# Side-chain preferences in a minibinder for a ferritin-like diiron protein

The target is a ferritin-like diiron domain-containing protein from an Actinomycetota bacterium, possibly one domain of a longer chain.

Target sequence: MQTQEIIDLLNKDRANELIAILQYMNHHYRVTGENFTALQDMFKELGIVEMRHAEKLAERISLLGGEPVSRTDALKETTNLTVQDPSQPNQMVEANLDYERMAINDYTDHIKMIGSNDPVTTRILEDILAEEEEHANNLQSWLGTDENAFELRAAG

Starting binder, 68 residues: MSNFPKSDENIKALFLTAQYFVDQLYEYEENGGDPDDFEPPEDPSELDELLESNGFDAEEVRRFLFGL

Structure prediction before any mutation:
């Protein structure tokens, strides 16, 4: 796998992270209703982790000799930003969980594609993937269906 | 549920907004902050200046993203 192909994968991952930041911060600023404060804090904390992911990816892209890019075509391909009713926190959590499931699949595939061609990039993506799995577990726990999420993934 | 229209200009506004948050974290870390203590702005008024200097209607973007 060529270095430029790795840079292109990382820029796609970074574009998805930027959308995730917006989705979490959208929910952080807008959430109302029951458990408002706890969800507001959770959305903020998860959004900050996605900011760190975008930062790590940009640093790696630059070290590989690429440039972190803001490409409208990449964002159009991957944009899943939806605006939920502020009084419907279950819908907000479900939208973020959909992102986390997509991210888990994408990072798993990119780790497999890159593999031993760039072990440092693979390690970075593995660390990010572990955090996305924690996010998915937290969101499912809030929905009251989390108990089997990691067991099903581990068994598969 | 409503979708944000995917025009080229709207997508640029979204990217600028997301990058604004990443830049706030980076600035905090450059000033010696612990990333575990970082707090994003509760009122992103500095975002308004960024959006308007790039030709976007900051109030429209904030209303869509943050529900003013």
């Amino acid at each position: 796998m060529q270095t430029q192909e790795i840079i292109d994968l990382l820029n796609k991952d970074r574009a998805n992270e930027l959308i995730a930041i917006l989705q979490y911060m959208n929910h952080h600023y807008r959430v109302t209703g029951e458990n408002f404060t706890a969800l507001q804090d959770m959305f903020k904390e998860l959004g900050i982790v996605e900011m760190r992911h975008a930062e790590k990816l940009a640093e790696r892209i630059s070290l590989l000799g690429g440039e972190p890019v803001s490409r409208t075509d990449a964002l159009k391909e991957t944009t899943n930003l939806t605006v939920q009713d502020p009084s419907q926190p279950n819908q907000m959590v479900e939208a973020n969980l959909d992102y986390e499931r997509m991210a888990i699949n994408d990072y798993t595939d990119h780790i497999k594609m890159i593999g031993s061609n760039d072990p440092v990039t693979t390690r970075i993506l593995e660390d990010i993937l572990a955090e996305e799995e924690e996010h998915a577990n937290n969101l499912q726990s809030w929905l009251g269906t989390d108990e089997n999420a990691f067991e099903l993934r581990a068994a598969g | 549920m409503s979708n944000f229209p995917k025009s080229d200009e709207n997508i640029k506004a979204l990217f600028l907004t997301a990058q604004y948050f990443v830049d706030q974290l980076y600035e905090y870390e450059e000033n010696g902050g612990d990333p575990d203590d970082f707090e994003p702005p509760e009122d992103p008024s500095e975002l308004d200046e960024l959006l308007e200097s790039n030709g976007f209607d900051a109030e429209e973007v904030r209303r869509f993203l943050f529900g003013l």

Nothing here was tested at the bench: all structures and all effects on binding are computed.

## The site

The target offers a largely helical surface with a nonpolar middle formed by L18, I21, L22, M25, Y29, I48 and M51. Its charged residues R14, K44, R52, E55 and K76 border this patch, and a loop carrying T79, L81 and V83 lies to one side.

The binder lays helix 1 across the site, from D8 and I11 near target K76 to L25 and E29 near target E55. The loop that follows meets target K44 and I48, while helix 3 reaches target N26 and Y29. Each mutant is built on the best design so far, initially the starting binder, and is compared with it.

## Helix 1 near the target's M51 and E55

The first mutant combines E29K in helix 1 with F38L in the following loop, and is expected to reduce affinity sharply. Binder E29 lies close to the like-charged target E55, but the lysine finds no stable partner. Meanwhile, binder F38 rests against target I48, which the smaller leucine only grazes. Lost nonpolar contact is a plausible cause, although the two effects cannot be separated. Neither mutation is kept.

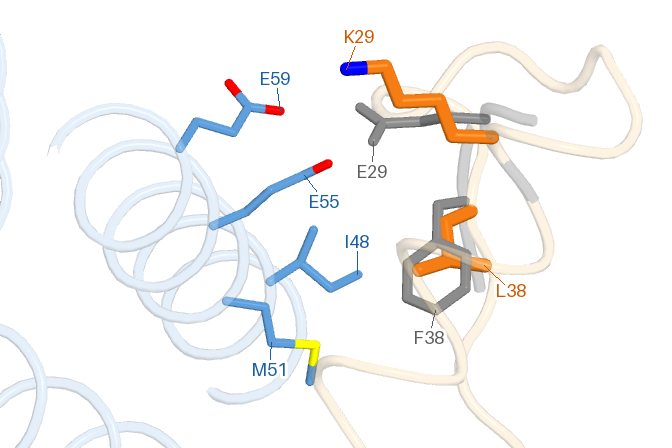
E29K and F38L near target I48, M51 and E55, with old side chains in gray, new ones in orange and target residues in blue. Dashes in these pictures mark polar contacts in a single prediction; the discussion ignores those that don't recur across predictions.

V22H, in the middle of helix 1, gives a much poorer predicted binder. The valine sits against target M51. Histidine instead contacts target A54 and E55 and forms a hydrogen bond to the E55 backbone. That bond apparently cannot compensate for replacing a compact nonpolar group with a larger, polar ring, and valine stays.

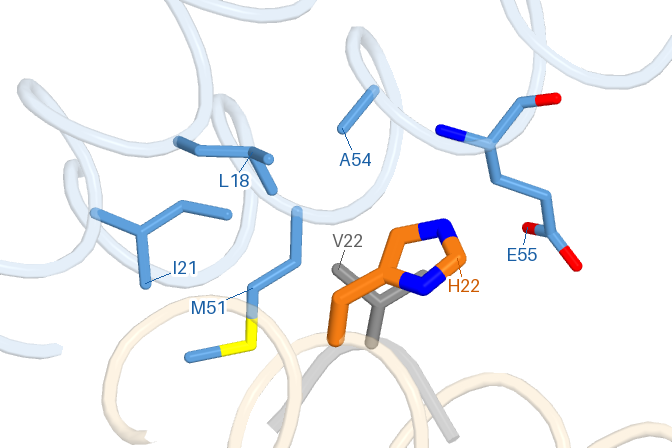
V22H with target L18, I21, M51, A54 and E55.

With V22W and Y26H together in helix 1, the modelled interface deteriorates badly. The tryptophan touches target M51, A54 and E55 and bonds to the M51 backbone. Binder H26 forms a hydrogen bond with target E55, which the tyrosine hardly reached, while binder P40 loses target I48. Bulk at position 22 may disturb how the helix sits, though Y26H could also contribute. The pair is discarded.

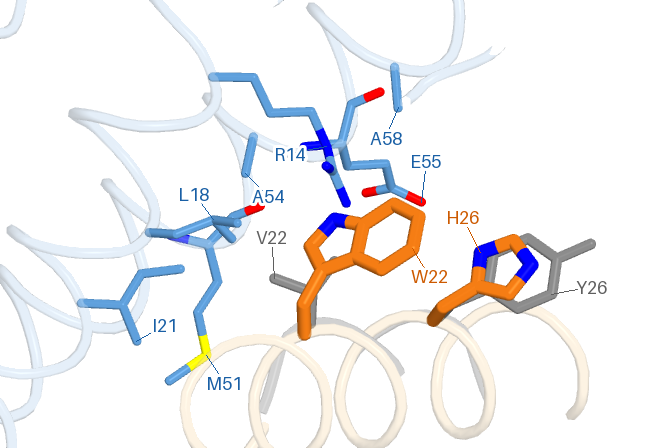
V22W and Y26H beside target M51, A54, E55 and their neighbours.

## Along helix 1 and into the loop

The helix 1 pair K12R and Y20W is expected to enhance affinity. Binder K12 lies against target T72, which arginine barely reaches, and neither aromatic residue at position 20 has a lasting target contact. Elsewhere, binder F64 takes over from L65 a backbone hydrogen bond to target N26 and settles against that residue, while binder K6 loses a bond to target K76. These shifts do not clearly explain the gain, and neither mutation can be credited alone. Both are carried forward in the new best design so far.

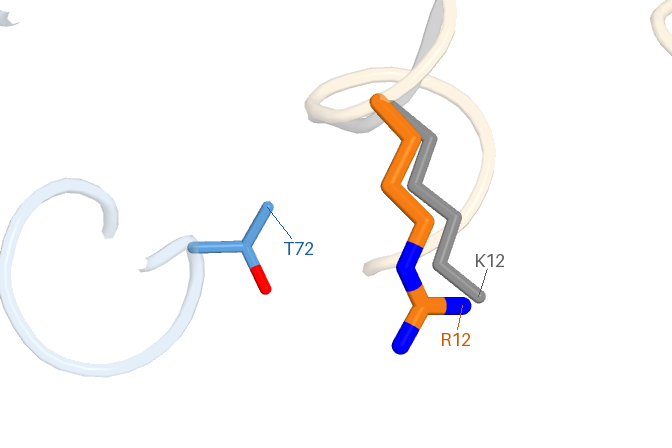
K12R beside target T72.

A18V, on the contact face of helix 1, is predicted to diminish binding greatly. The alanine lies against target L18 and L22. Valine keeps the first but trades the second for target I21, and binder F21 loses target Y29. The helix probably approaches too closely here to accommodate two more methyl groups, so alanine is retained.

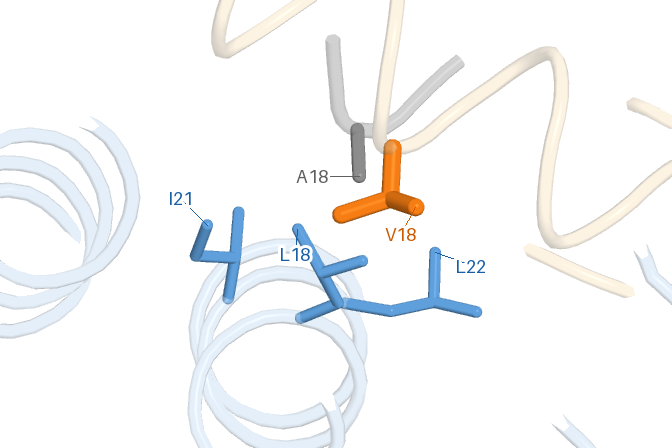
A18V with target L18, I21 and L22.

P40V, in the loop after helix 1, leaves predicted binding about the same. Proline contacts target M25, K44 and I48, and valine keeps the first two while exchanging I48 for Y29. Binder E29 also leaves target E55 for a salt bridge with target R52. Either small nonpolar residue seems to serve, and the mutation is not adopted.

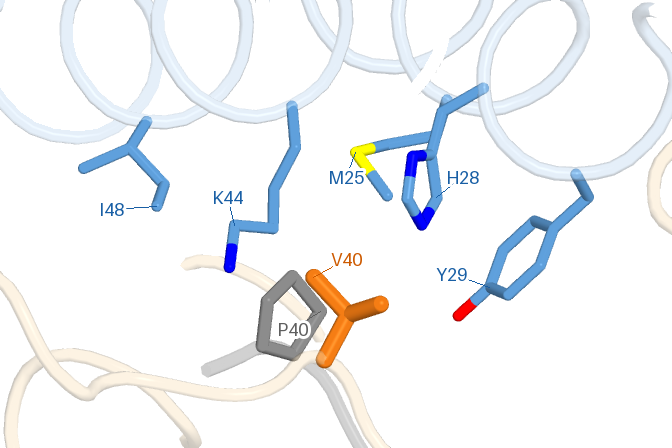
P40V among target M25, H28, Y29, K44 and I48.

L14G in helix 1 likewise makes little difference to the modelled interface. The leucine leans on target L22, a contact that glycine almost entirely gives up. In helix 3, binder F64 loses contacts while F66 gains target M25 and N26. The leucine appears dispensable in this design, but removing it brings no advantage, so it remains.

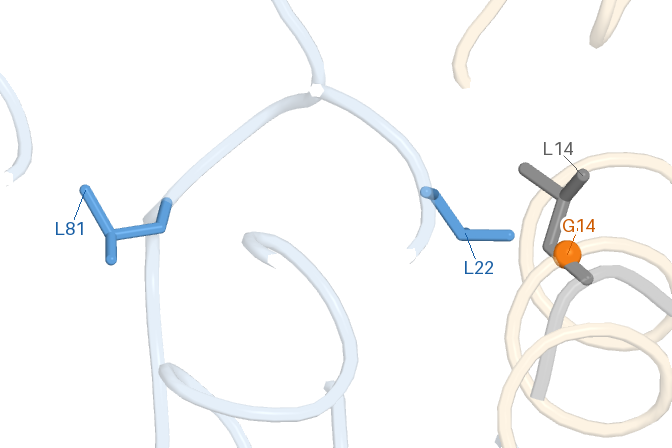
L14G next to target L22 and L81.

E29M, late in helix 1, yields a better predicted binder. Methionine makes no persistent contact with the target, but it removes the negative charge beside target E55. Relief of repulsion is the likely benefit, perhaps aided by methionine's compatibility with helices, and binder L14 also gains target L81. The earlier lysine removed the same charge, but was positive and came with F38L, so it is not a clean comparison. E29M joins K12R and Y20W in the best design so far.

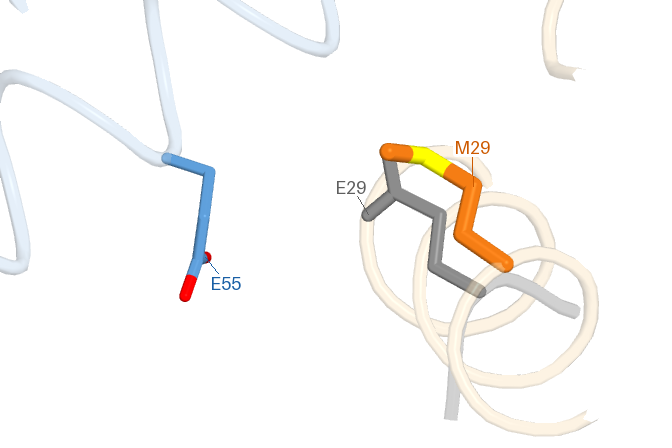
E29M beside target E55.

## Helix 3 and the region of the target's loop

Combining N3F in the N-terminal loop with L65W in helix 3 is expected to hurt considerably. Position 3 only brushes the target, at L81 before and T82 after. Binder L65 lies against target M25 and Y29, whereas tryptophan leaves both for target N26, to which its backbone bonds. Binder K6 also loses its hydrogen bonds to target K76 and T79. The large ring may fit the leucine's place poorly, although N3F could share the blame. Neither is kept.

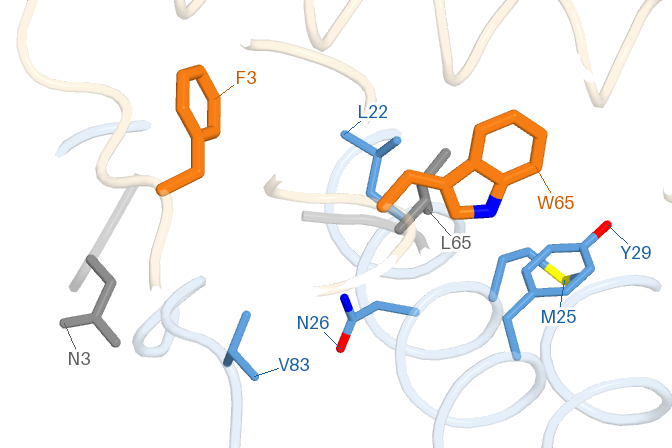
L65W, from the mutant with N3F, near target L22, M25, N26 and Y29.

The modelled interface also deteriorates steeply with E42D in the middle loop and L65H in helix 3. Binder E42 has only glancing contact with target H28 and Y29, and aspartate has none that persists. Histidine touches target L22 and bonds to its backbone, with a further bond from its own backbone to target N26. Again, position 65 gives up target M25 and Y29, and binder K6 loses its bonds. The repeated pattern suggests that leucine suits this spot, though neither mutant isolates it. This pair is dropped too.

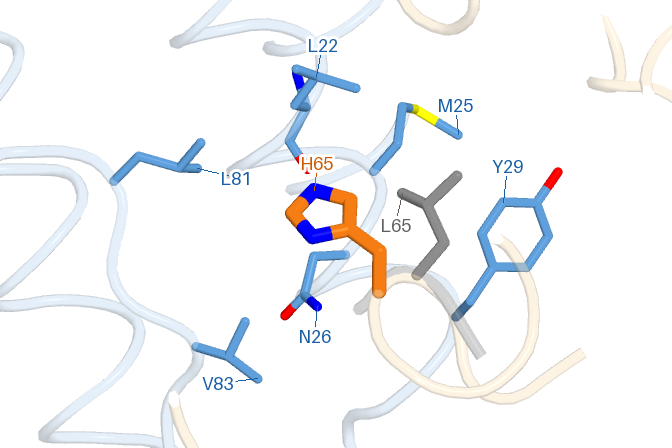
L65H with target L22, M25, N26, Y29, L81 and V83.

L14I in helix 1 is predicted to diminish binding. Isoleucine keeps the leucine's contacts with target L22 and L81 and adds target I19, but binder F21 loses target Y29 and binder F64 loses target L22. Since glycine was tolerated in an earlier design, the difficulty is probably shape: branching close to the backbone may displace neighbouring contacts. Leucine stays.

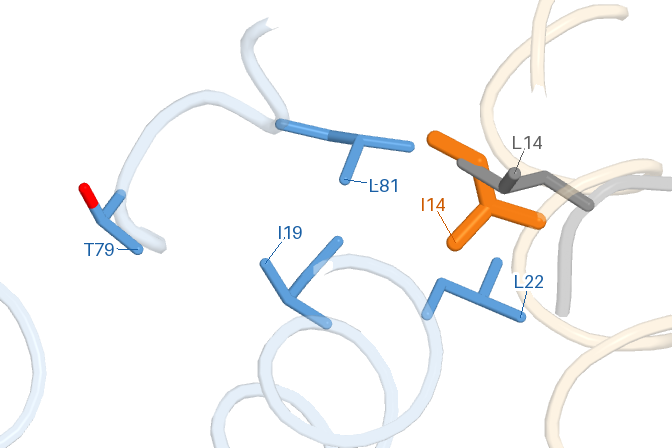
L14I among target I19, L22, T79 and L81.

N3Q, near the binder's N terminus, has no appreciable effect on predicted affinity. Asparagine scarcely touches target L81, and glutamine makes no regular contact. The backbone of binder K6 loses its bond to target K76 at no evident cost. Position 3 appears peripheral, and the mutation is not taken up.

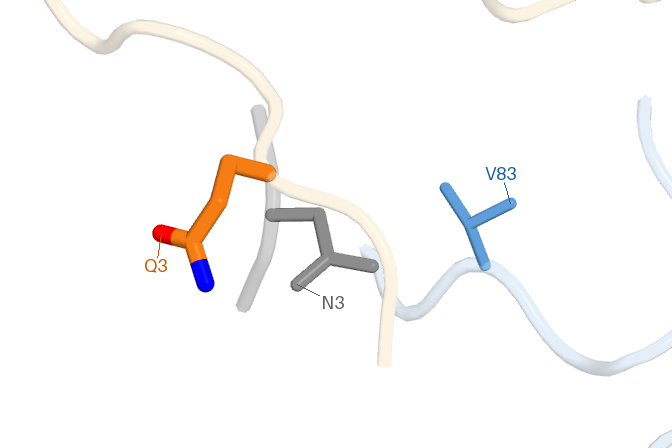
N3Q near target V83.

## The central patch and its borders

F21L in helix 1, paired with E42K in the middle loop, gives a poorer predicted binder. The phenylalanine spans target I21, M25, Y29 and M51, while leucine reaches only M51, and binder L65 loses target Y29 as well. Position 42 remains marginal despite its reversed charge. Loss of the broad aromatic surface is the likelier cause, though it is not tested alone, and both mutations are set aside.

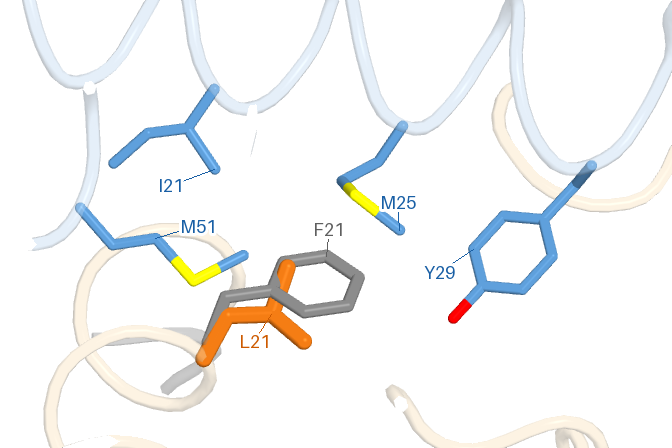
F21L with target I21, M25, Y29 and M51.

Q19K in helix 1 is expected to reduce affinity substantially. Glutamine forms a hydrogen bond with target R14, while lysine finds no steady partner. An amide can accept a bond from arginine, but a charged lysine cannot and would tend to be repelled, which probably accounts for the result. Glutamine is retained.

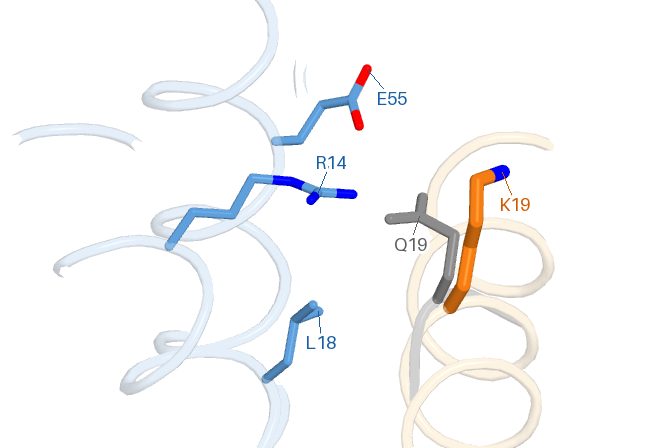
Q19K near target R14, L18 and E55.

F66M in helix 3 is expected to hurt. Both side chains contact target Y29, although flexible methionine may pair with the tyrosine less well than an aromatic ring does. Binder K6 also loses its bonds to target K76 and T79, a distant change that the local contacts do not explain. The mutation is not kept.

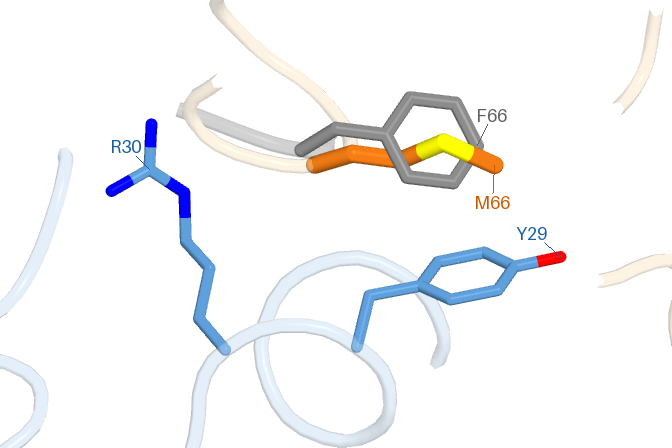
F66M beside target Y29 and R30.

V22R in helix 1 and P35R in the following loop together make a far poorer predicted binder. Beforehand, the valine contacts target M51 and E55, and the proline just grazes target I48. The mutant cannot be placed on the target with confidence, so its contacts are unknown. A long, charged residue at position 22 would fit the earlier signs of limited room, but P35R may also matter. Both are rejected.

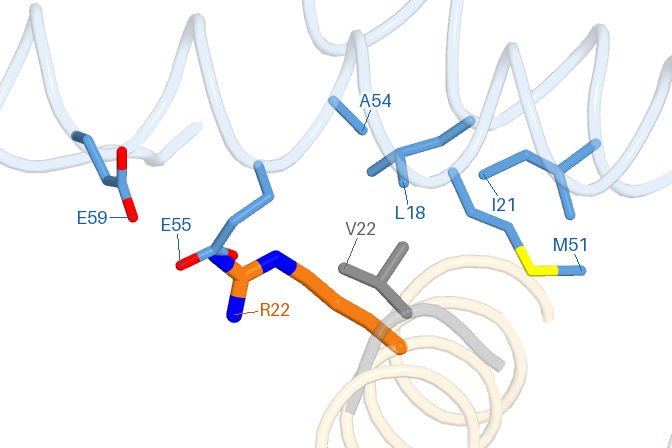
V22R, laid onto the earlier design's pose, with target M51, A54, E55 and their neighbours.

V22W on its own is predicted to diminish binding severely. Tryptophan keeps the valine's contacts with target M51 and E55, adds target A54 and A58, and forms a hydrogen bond with target E55. Farther along the helix, however, binder D8 loses target T72 and binder I11 loses target T79. The large ring thus suffices for the decline without Y26H, perhaps by shifting the helix. Valine remains.

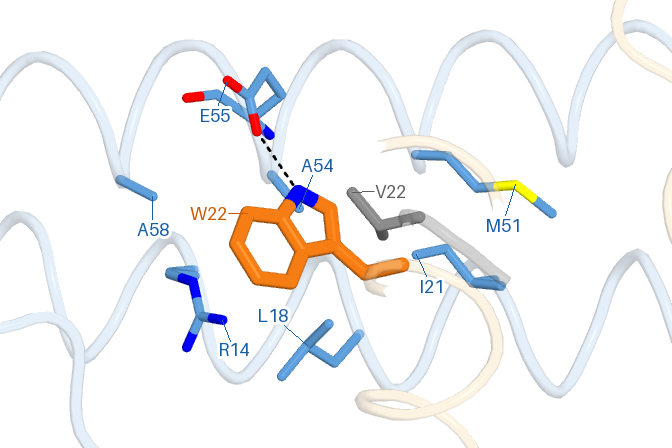
V22W among target residues including M51, A54, E55 and A58.

With L25G in helix 1, the modelled interface deteriorates greatly. Leucine covers target I48 and M51, and glycine contacts neither. Binder I11 and L14 also lose target T79 and L81, respectively. Uncovering this nonpolar patch probably costs more than the same substitution at position 14, and glycine may also loosen the helix. The mutation is discarded.

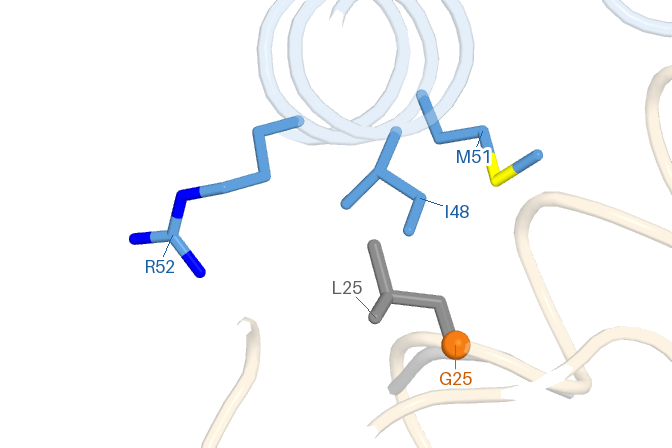
L25G with target I48, M51 and R52.

## The resulting complex

The best design overall carries K12R, Y20W and E29M. It is a much better predicted binder than the starting design, and its interface is modelled with confidence.

Final sequence: MSNFPKSDENIRALFLTAQWFVDQLYEYMENGGDPDDFEPPEDPSELDELLESNGFDAEEVRRFLFGL

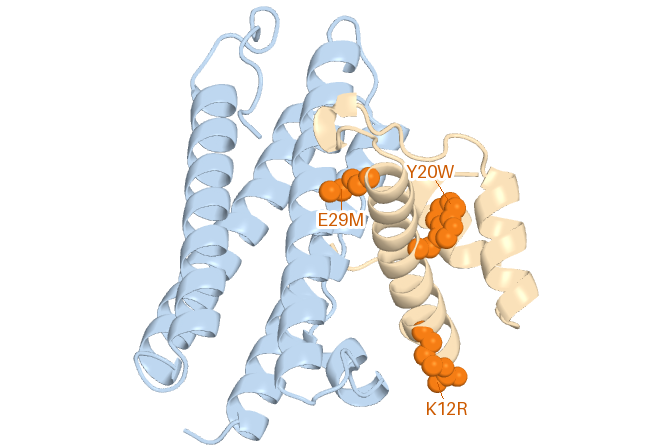
The final complex, with the target in pale blue, the binder in pale orange and side chains that differ from the start as orange spheres.

## What the target wants from a binder

The predictions favor a closely fitted nonpolar face on helix 1. This means alanine at binder position 18 against target L18 and L22, compact valine at 22 against target M51, and leucine at 25 over target I48 and M51. They also favor glutamine at 19 for target R14 and phenylalanine at 66 for target Y29. Paired mutations lend less certain support to binder F21, F38 and L65. Binder I11 and F15 add nonpolar contacts, and binder D8 and E39 form salt bridges with target K76 and K44, but these four are never varied.

At the margins, the predictions favor uncharged methionine over glutamate at binder position 29, and R12 and W20 as a pair. They tolerate glutamine at 3, glycine at 14 and valine at 40. They argue against enlarging positions 18 or 22, isoleucine at 14, lysine facing target R14, and glycine at 25. Extra contacts and hydrogen bonds do not by themselves improve predicted binding here; side chains that match the available space and the local charge fare better.